Side-chain swaps in a minibinder against a Psychrosphaera protein

The target was the NADH:ubiquinone oxidoreductase intermediate-associated protein 30 domain-containing protein from Psychrosphaera.

Target sequence: MVGINDYTGSEELANWRITNDSVMGGKSQGEIILAQDRVLFTGEISLENNGGFTSTFHPVTSLEPGIDTISIDVQGDGHIYQLRLVTIVDGYRLSYKQDFATSLNERQQITFKLSDFQAYFRGRNIDNAPELTSENIVEVGFLLNFTKLIIHPKKNHKPKTFSLSIFKISFD

Starting binder sequence: MNERIIRKLKKIKKDYEKFKSDKALKKEIKRALDKVEDHPDVRADPQLQDQIEFILEMMYEDDEEEEQQ

Modelled complex:
């Protein structure tokens, strides 16, 4: 199978990499729960101890060249999440990023053009970045950065639950 | 060996938080983080790479906010 869209099997748990801010002293606790029809990226996110992020990534293999879009079928909780695509160029990882908003309990199908992603190398935006091409994508991921909550910064001192259901990831 | 790298990253993050306004120190910290990411043990550990990328993202975002103010 050309690896498109089937990240939900029970054997896929080991393929989802989870990174929480806890390695550096933060208190966020994101996790992956596999179900038959979805992957659930869920847990608690906290600004405590200069934390505020949680992420998960899955390998991407065998994409055909000439694919121009990624589409996601998700259901969120009102947080703004970030979709990331990772490529390897000359042995270095580049991150291509797009934010997307969610509404509580609303299932959404969102399509992103690969050409619209912003490229980053080790945290800095890259002018004249290499073209993001489908055959170079090696990982897809989702990140929640709690420091981007805008509405009530003072009320966000407490840990917050987050929940993102991922039903399908498609490259076209 | 991973414990040594994690301890070094915690110290770097702590120094950054303590001395955010020192532009010369921030530049040194960014260079130190680049070198840590080039370490073979880090290049083999995607979770450590994720951590370092986030630290650097926060540092570059802080710089952008300071320039806008």
């Amino acid at each position: 199978m050309v690896g498109i869209n089937d990240y939900t099997g029970s054997e896929e748990l080991a393929n989802w990499r989870i990174t929480n801010d806890s390695v550096m002293g933060g208190k966020s606790q994101g996790e992956i729960i596999l179900a038959q029809d979805r992957v659930l990226f869920t847990g608690e996110i906290s600004l405590e101890n200069n934390g505020g992020f949680t992420s998960t990534f899955h390998p991407v293999t065998s994409l055909e060249p000439g694919i121009d879009t990624i589409s996601i079928d998700v259901q969120g909780d009102g947080h703004i999440y970030q979709l990331r695509l990772v490529t390897i160029v000359d042995g270095y990882r580049l991150s291509y990023k797009q934010d997307f908003a969610t509404s509580l309990n609303e299932r959404q199908q969102i399509t992103f053009k690969l050409s619209d992603f912003q490229a980053y190398f080790r945290g800095r935006n890259i002018d004249n970045a290499p073209e993001l091409t489908s055959e170079n994508i090696v990982e897809v991921g989702f990140l929640l950065n709690f420091t981007k909550l805008i509405i009530h910064p003072k009320k966000n001192h407490k840990p917050k639950t987050f929940s993102l259901s991922i039903f399908k990831i498609s490259f076209d | 060996m991973n414990e040594r790298i994690i301890r070094k990253l915690k110290k770097i993050k702590k120094d950054y938080e303590k001395f955010k306004s020192d532009k010369a120190l921030k530049k040194e910290i960014k260079r130190a983080l680049d070198k840590v990411e080039d370490h073979p043990d880090v290049r083999a550990d995607p979770q450590l790479q994720d951590q370092i990328e986030f630290i650097l993202e926060m540092m570059y975002e802080d710089d952008e906010e300071e320039e806008q103010q």

All structures and binding effects described here were predicted by computation, and none was measured in a laboratory.

1. The predicted affinity of the Lys13Met and Gln51Ala variant came out ahead of the starting design's. In helix 1, Met13 gained a hydrophobic partner, target Met24, and stayed against target Asn50. In helix 4, Ala51 gave up glutamine's hydrogen bond to the target backbone and touched only target Val23. Better nonpolar packing may have outweighed that loss. Both swaps entered the working design.

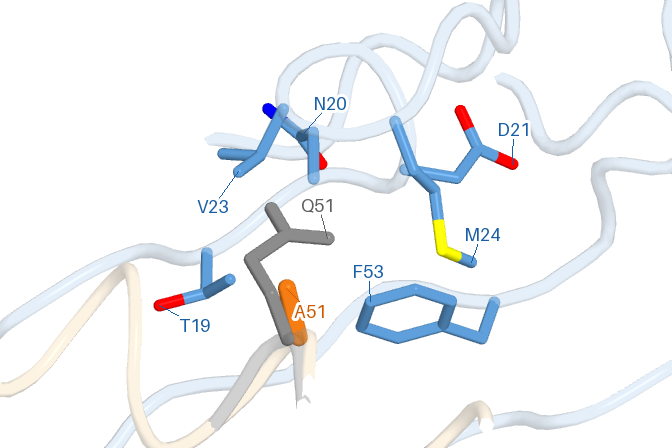
Gln51Ala, with the old side chain gray, the new one orange, and target residues including Thr19, Val23 and Phe53 blue. In every panel, a dashed line is a polar contact in that particular model; the discussion ignores those that don't recur across predictions.

2. After Ile6Trp and Asp38Thr, the binder was predicted to bind more loosely than the working design. Tryptophan lay against target Val23, which isoleucine had only grazed, but threonine lost aspartate's salt bridge to target Arg122. The added packing apparently could not compensate.

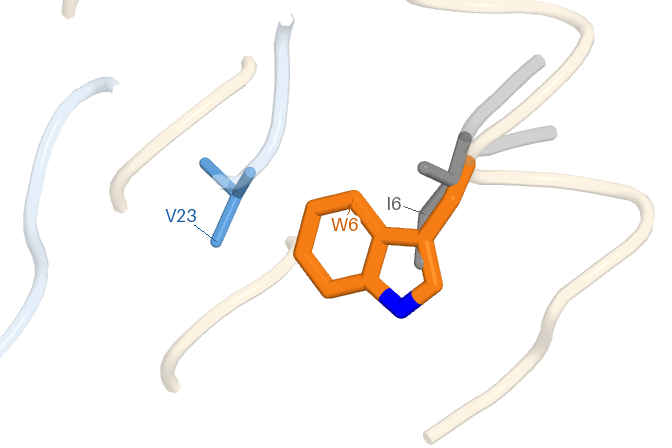
Ile6Trp beside target Val23.

3. Our model estimated that Glu37Met, Ile55Met and Glu57Ala left binding about the same, so they were not kept. Met37 still rested on target Arg122, and Met55 on target Met24. Salt bridges disappeared from binder position 37 to target Arg122 and from position 57 to target Arg84 and Lys97, suggesting that they were dispensable in this combination.

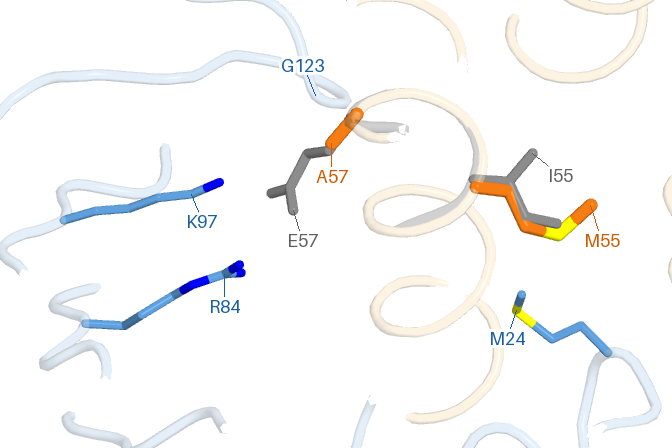
Glu57Ala and Ile55Met near target Met24, Arg84 and Lys97.

4. Note that Glu37Met with Ala51Gln was expected to leave the complex about as stable. Met37 again lacked the salt bridge, while Gln51 recovered its hydrogen bond to the backbone of target Asn20. This hinted that Met13 drove the first trial's gain, although Met37 clouded the comparison.

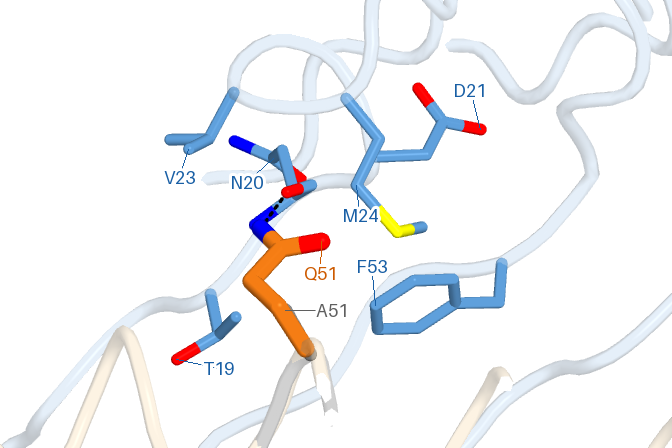
Ala51Gln near target Thr19, Asn20 and Phe53.

5. Glu37His and Glu53Arg probably left the modelled binder holding the target less tightly. Histidine replaced the salt bridge to target Arg122 with a hydrogen bond. Binder Glu53 had paired with target Arg84 and hydrogen-bonded to target Ser95, whereas Arg53 put a positive charge beside that arginine, a plausible source of repulsion.

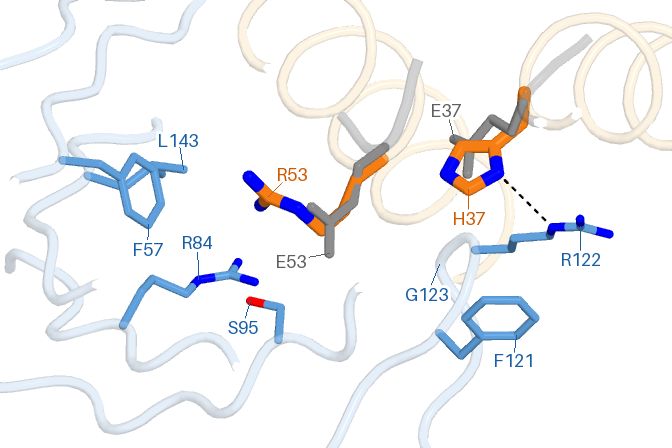
Glu53Arg and Glu37His near target Arg84, Ser95 and Arg122.

6. The computed affinity of the Met13Phe, Arg43Ile and Leu48Ala variant fell behind the working design's. Phe13 kept methionine's packing partners but lost the backbone hydrogen bond to target Asn50. Ile43 lost arginine's bond to the backbone of target Gly91, and Ala48 lost a faint contact with target Val23. Any of these could have contributed.

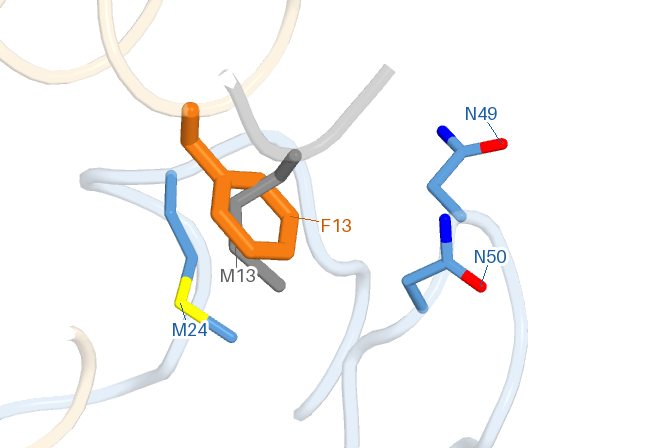
Met13Phe beside target Met24 and Asn50.

7. After Ile6Leu, Glu57Arg and Tyr60Leu, the binder was predicted to bind far more loosely. Leu6 settled against target Val23, while Leu60 kept tyrosine's contact with target Arg124 but not Gly123. Arg57 reached target Tyr120 and the Gly123 backbone, yet forfeited the salt bridges to target Arg84 and Lys97. Reversing a charge beside this basic patch seemed the likeliest cause.

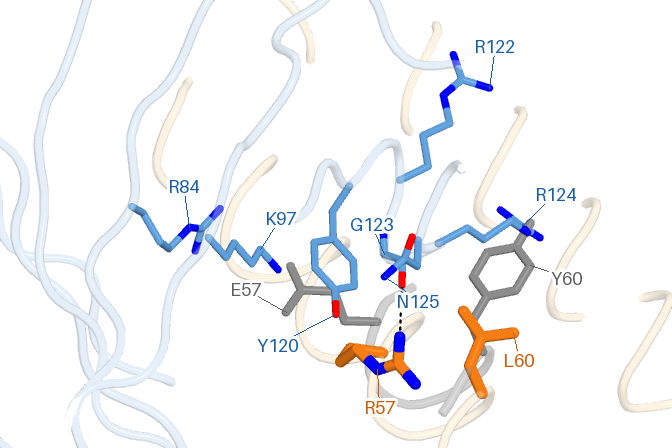
Glu57Arg and Tyr60Leu near target Arg84, Lys97 and Arg124.

8. By our model's estimate, Glu37Met and Arg43Leu did not appreciably change binding. Met37 kept its packing on target Arg122 without the charge pair. Leu43 lost the hydrogen bond to target Gly91 but also removed a positive charge near target Arg122, so the effects may have cancelled.

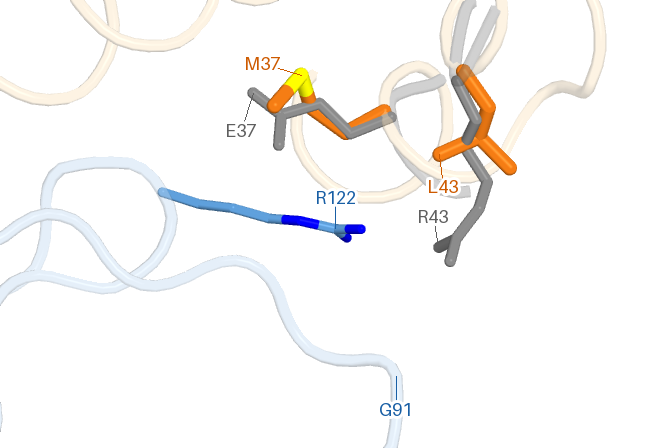
Glu37Met and Arg43Leu near target Gly91 and Arg122.

9. Asp38Glu with Glu53Thr was expected to leave the strength of the complex essentially unchanged. The longer Glu38 preserved the salt bridge to target Arg122 and reached target Tyr92. Thr53 lost the bridge to target Arg84 but, unlike arginine, introduced no like charge, which may have made it tolerable.

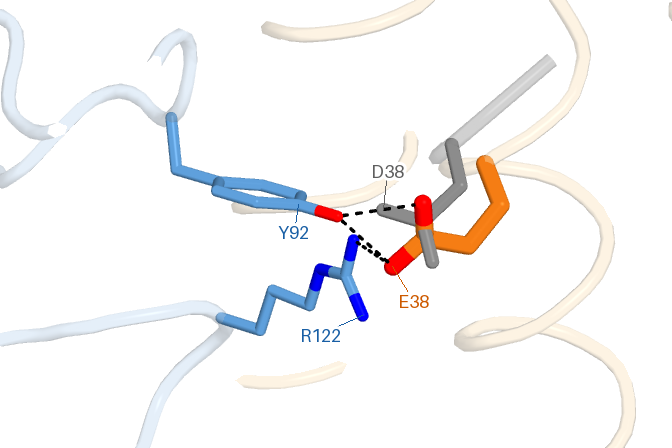
Asp38Glu beside target Tyr92 and Arg122.

10. Asp50Ser and Glu57Gln probably left the binder gripping far less tightly, according to the prediction. Binder Asp50 had formed a salt bridge with target Arg17 and a hydrogen bond with target Thr19, and serine kept neither. Gln57 offered target Arg84 only a hydrogen bond. Neutralizing both acids presumably cost too much attraction to this basic surface.

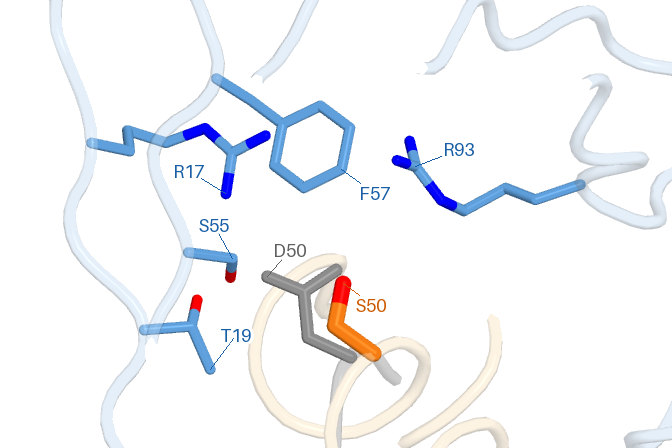
Asp50Ser near target Arg17 and Thr19.

11. Set against the working design, the Gln47Arg, Asp50Gln and Glu57Ile variant came out far behind in predicted affinity. Arg47 lost glutamine's hydrogen bond to the backbone of target Ile18. Gln50 still bonded to target Thr19 and Ile57 still touched target Gly123, but their salt bridges were gone, again pointing to the acids.

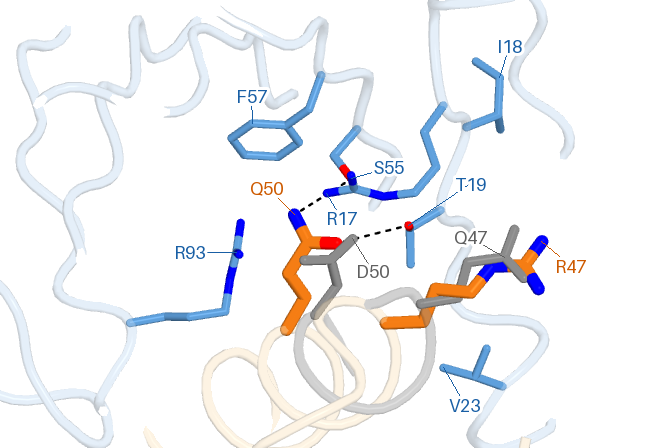
Asp50Gln and Gln47Arg near target Arg17, Ile18 and Thr19.

12. After Glu37Met and Phe54Gln, the modelled binder likely bound as before. Met37 behaved as it had earlier. Gln54 stayed against target Phe53 and traded the ring's contacts with target Met24 and Thr147 for target Leu143, so an aromatic side chain seemed unnecessary here. The working design still carried only the first trial's swaps.

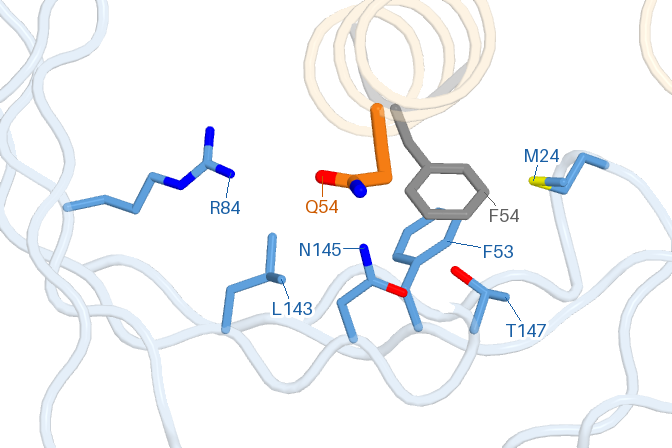
Phe54Gln near target Met24, Phe53 and Leu143.

13. Our model estimated that Ile6Val, Glu37Met and Met58Arg boosted binding. Binder Met58 had made no lasting contact, whereas Arg58 hydrogen-bonded to the backbone of target Asn50 and lay against target Thr147. Val6 met target Val23 more fully than isoleucine had, and Met37 remained on target Arg122. Since earlier Met37 variants had come out even, Arg58 or Val6 seemed the likelier contributor, though neither was tested alone. All three joined the working design.

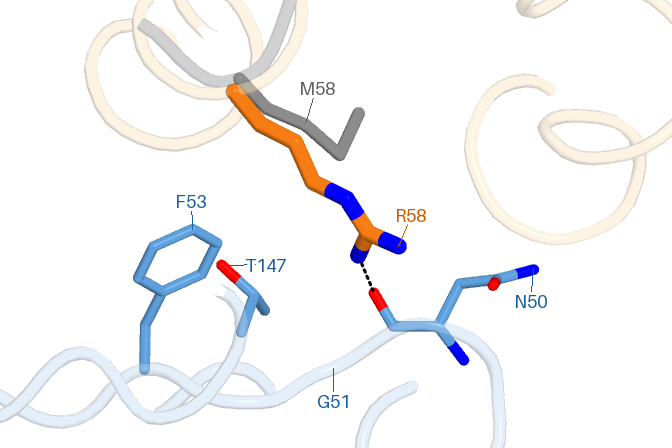
Met58Arg near target Asn50 and Thr147.

14. Note that Glu17Leu with Asp34Asn was expected to leave the complex about as strong as the new working design's. Binder position 17 only brushed target Asn50 either way. Asn34 lost the salt bridge to target Arg122 but kept the backbone hydrogen bond, perhaps enough with binder Asp38 still supplying charge.

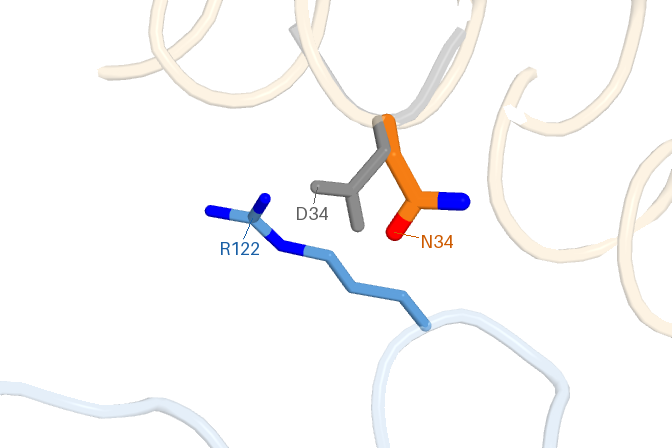
Asp34Asn beside target Arg122.

15. Lys10Arg and Phe54Glu probably left the modelled binder attached just as tightly. Arg10 exchanged packing on target Val23 for a hydrogen bond to the backbone of target Ser22. Glu54 left target Met24 but paired with target Arg84 and bonded to target Asn145. Polar gains may have balanced nonpolar losses, and neither swap was kept.

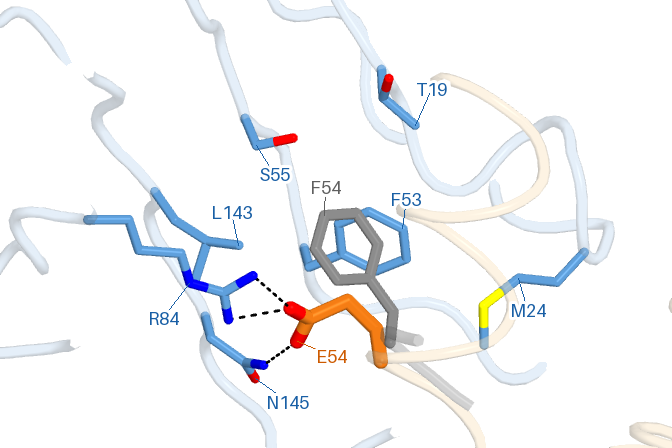
Phe54Glu near target Phe53, Arg84 and Asn145.

16. The predicted affinity of the Met1Leu, Asp41Glu and Glu57Ala variant came out behind the working design's. Leu1 lost methionine's contact with target Val23, and position 41 had no stable contact either way. Ala57 surrendered the salt bridges to target Arg84 and Lys97. Because Ala57 had been tolerated in trial 3, either its cost depended on context or the other swaps contributed.

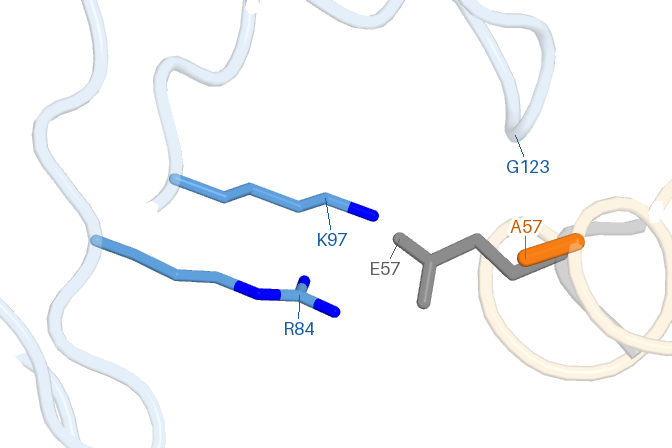
Glu57Ala near target Arg84, Lys97 and Gly123.

17. After Asp50Ala and Glu61Tyr, the binder was expected to bind more loosely. Tyr61 rested on target Phe146 and Thr147, whereas glutamate had hardly reached the target. That apparently could not offset losing binder Asp50's salt bridges to target Arg17 and Arg93 and its hydrogen bond to target Thr19.

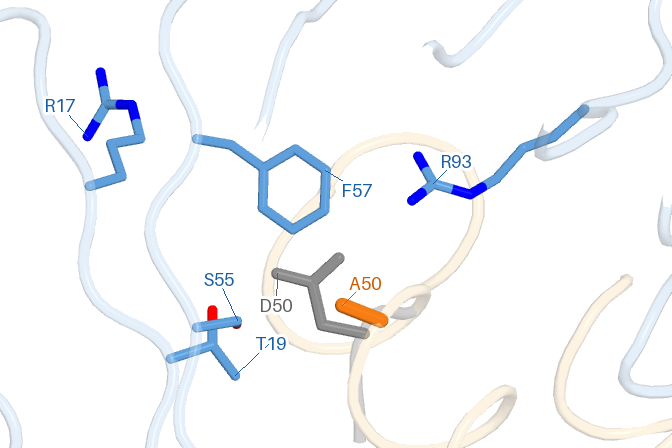
Asp50Ala near target Arg17, Thr19 and Arg93.

The best design came from trial 13 and carried Ile6Val, Lys13Met, Glu37Met, Gln51Ala and Met58Arg. It was predicted to bind far better than the starting design, with a confidently modelled interface.

Final binder sequence: MNERIVRKLKKIMKDYEKFKSDKALKKEIKRALDKVMDHPDVRADPQLQDAIEFILERMYEDDEEEEQQ

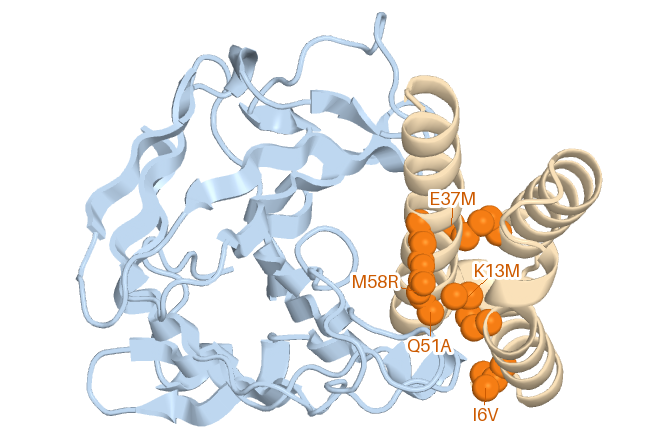
The final complex, with the target pale blue, the binder pale orange and side chains that differ from the start as orange spheres.

The predictions favored acids on binder helix 4 facing the target's basic residues, chiefly Asp50 against target Arg17 and Arg93, and Glu57 against target Arg84 and Lys97. They also favored nonpolar side chains at binder positions 1, 6, 13 and 51 around target Val23 and Met24, and a long hydrogen-bond donor, Arg58, reaching the target backbone. Beside target Arg122, an acid at binder position 38 appeared worth keeping, while positions 34 and 37 tolerated neutral residues. Binder position 54 accepted aromatic, polar or acidic side chains.

Since swaps always came in groups, these preferences remained inferences. The changes to avoid, as far as the predictions showed, were replacing binder Asp50, placing arginine at position 53 or 57, and especially removing the acids at positions 50 and 57 together.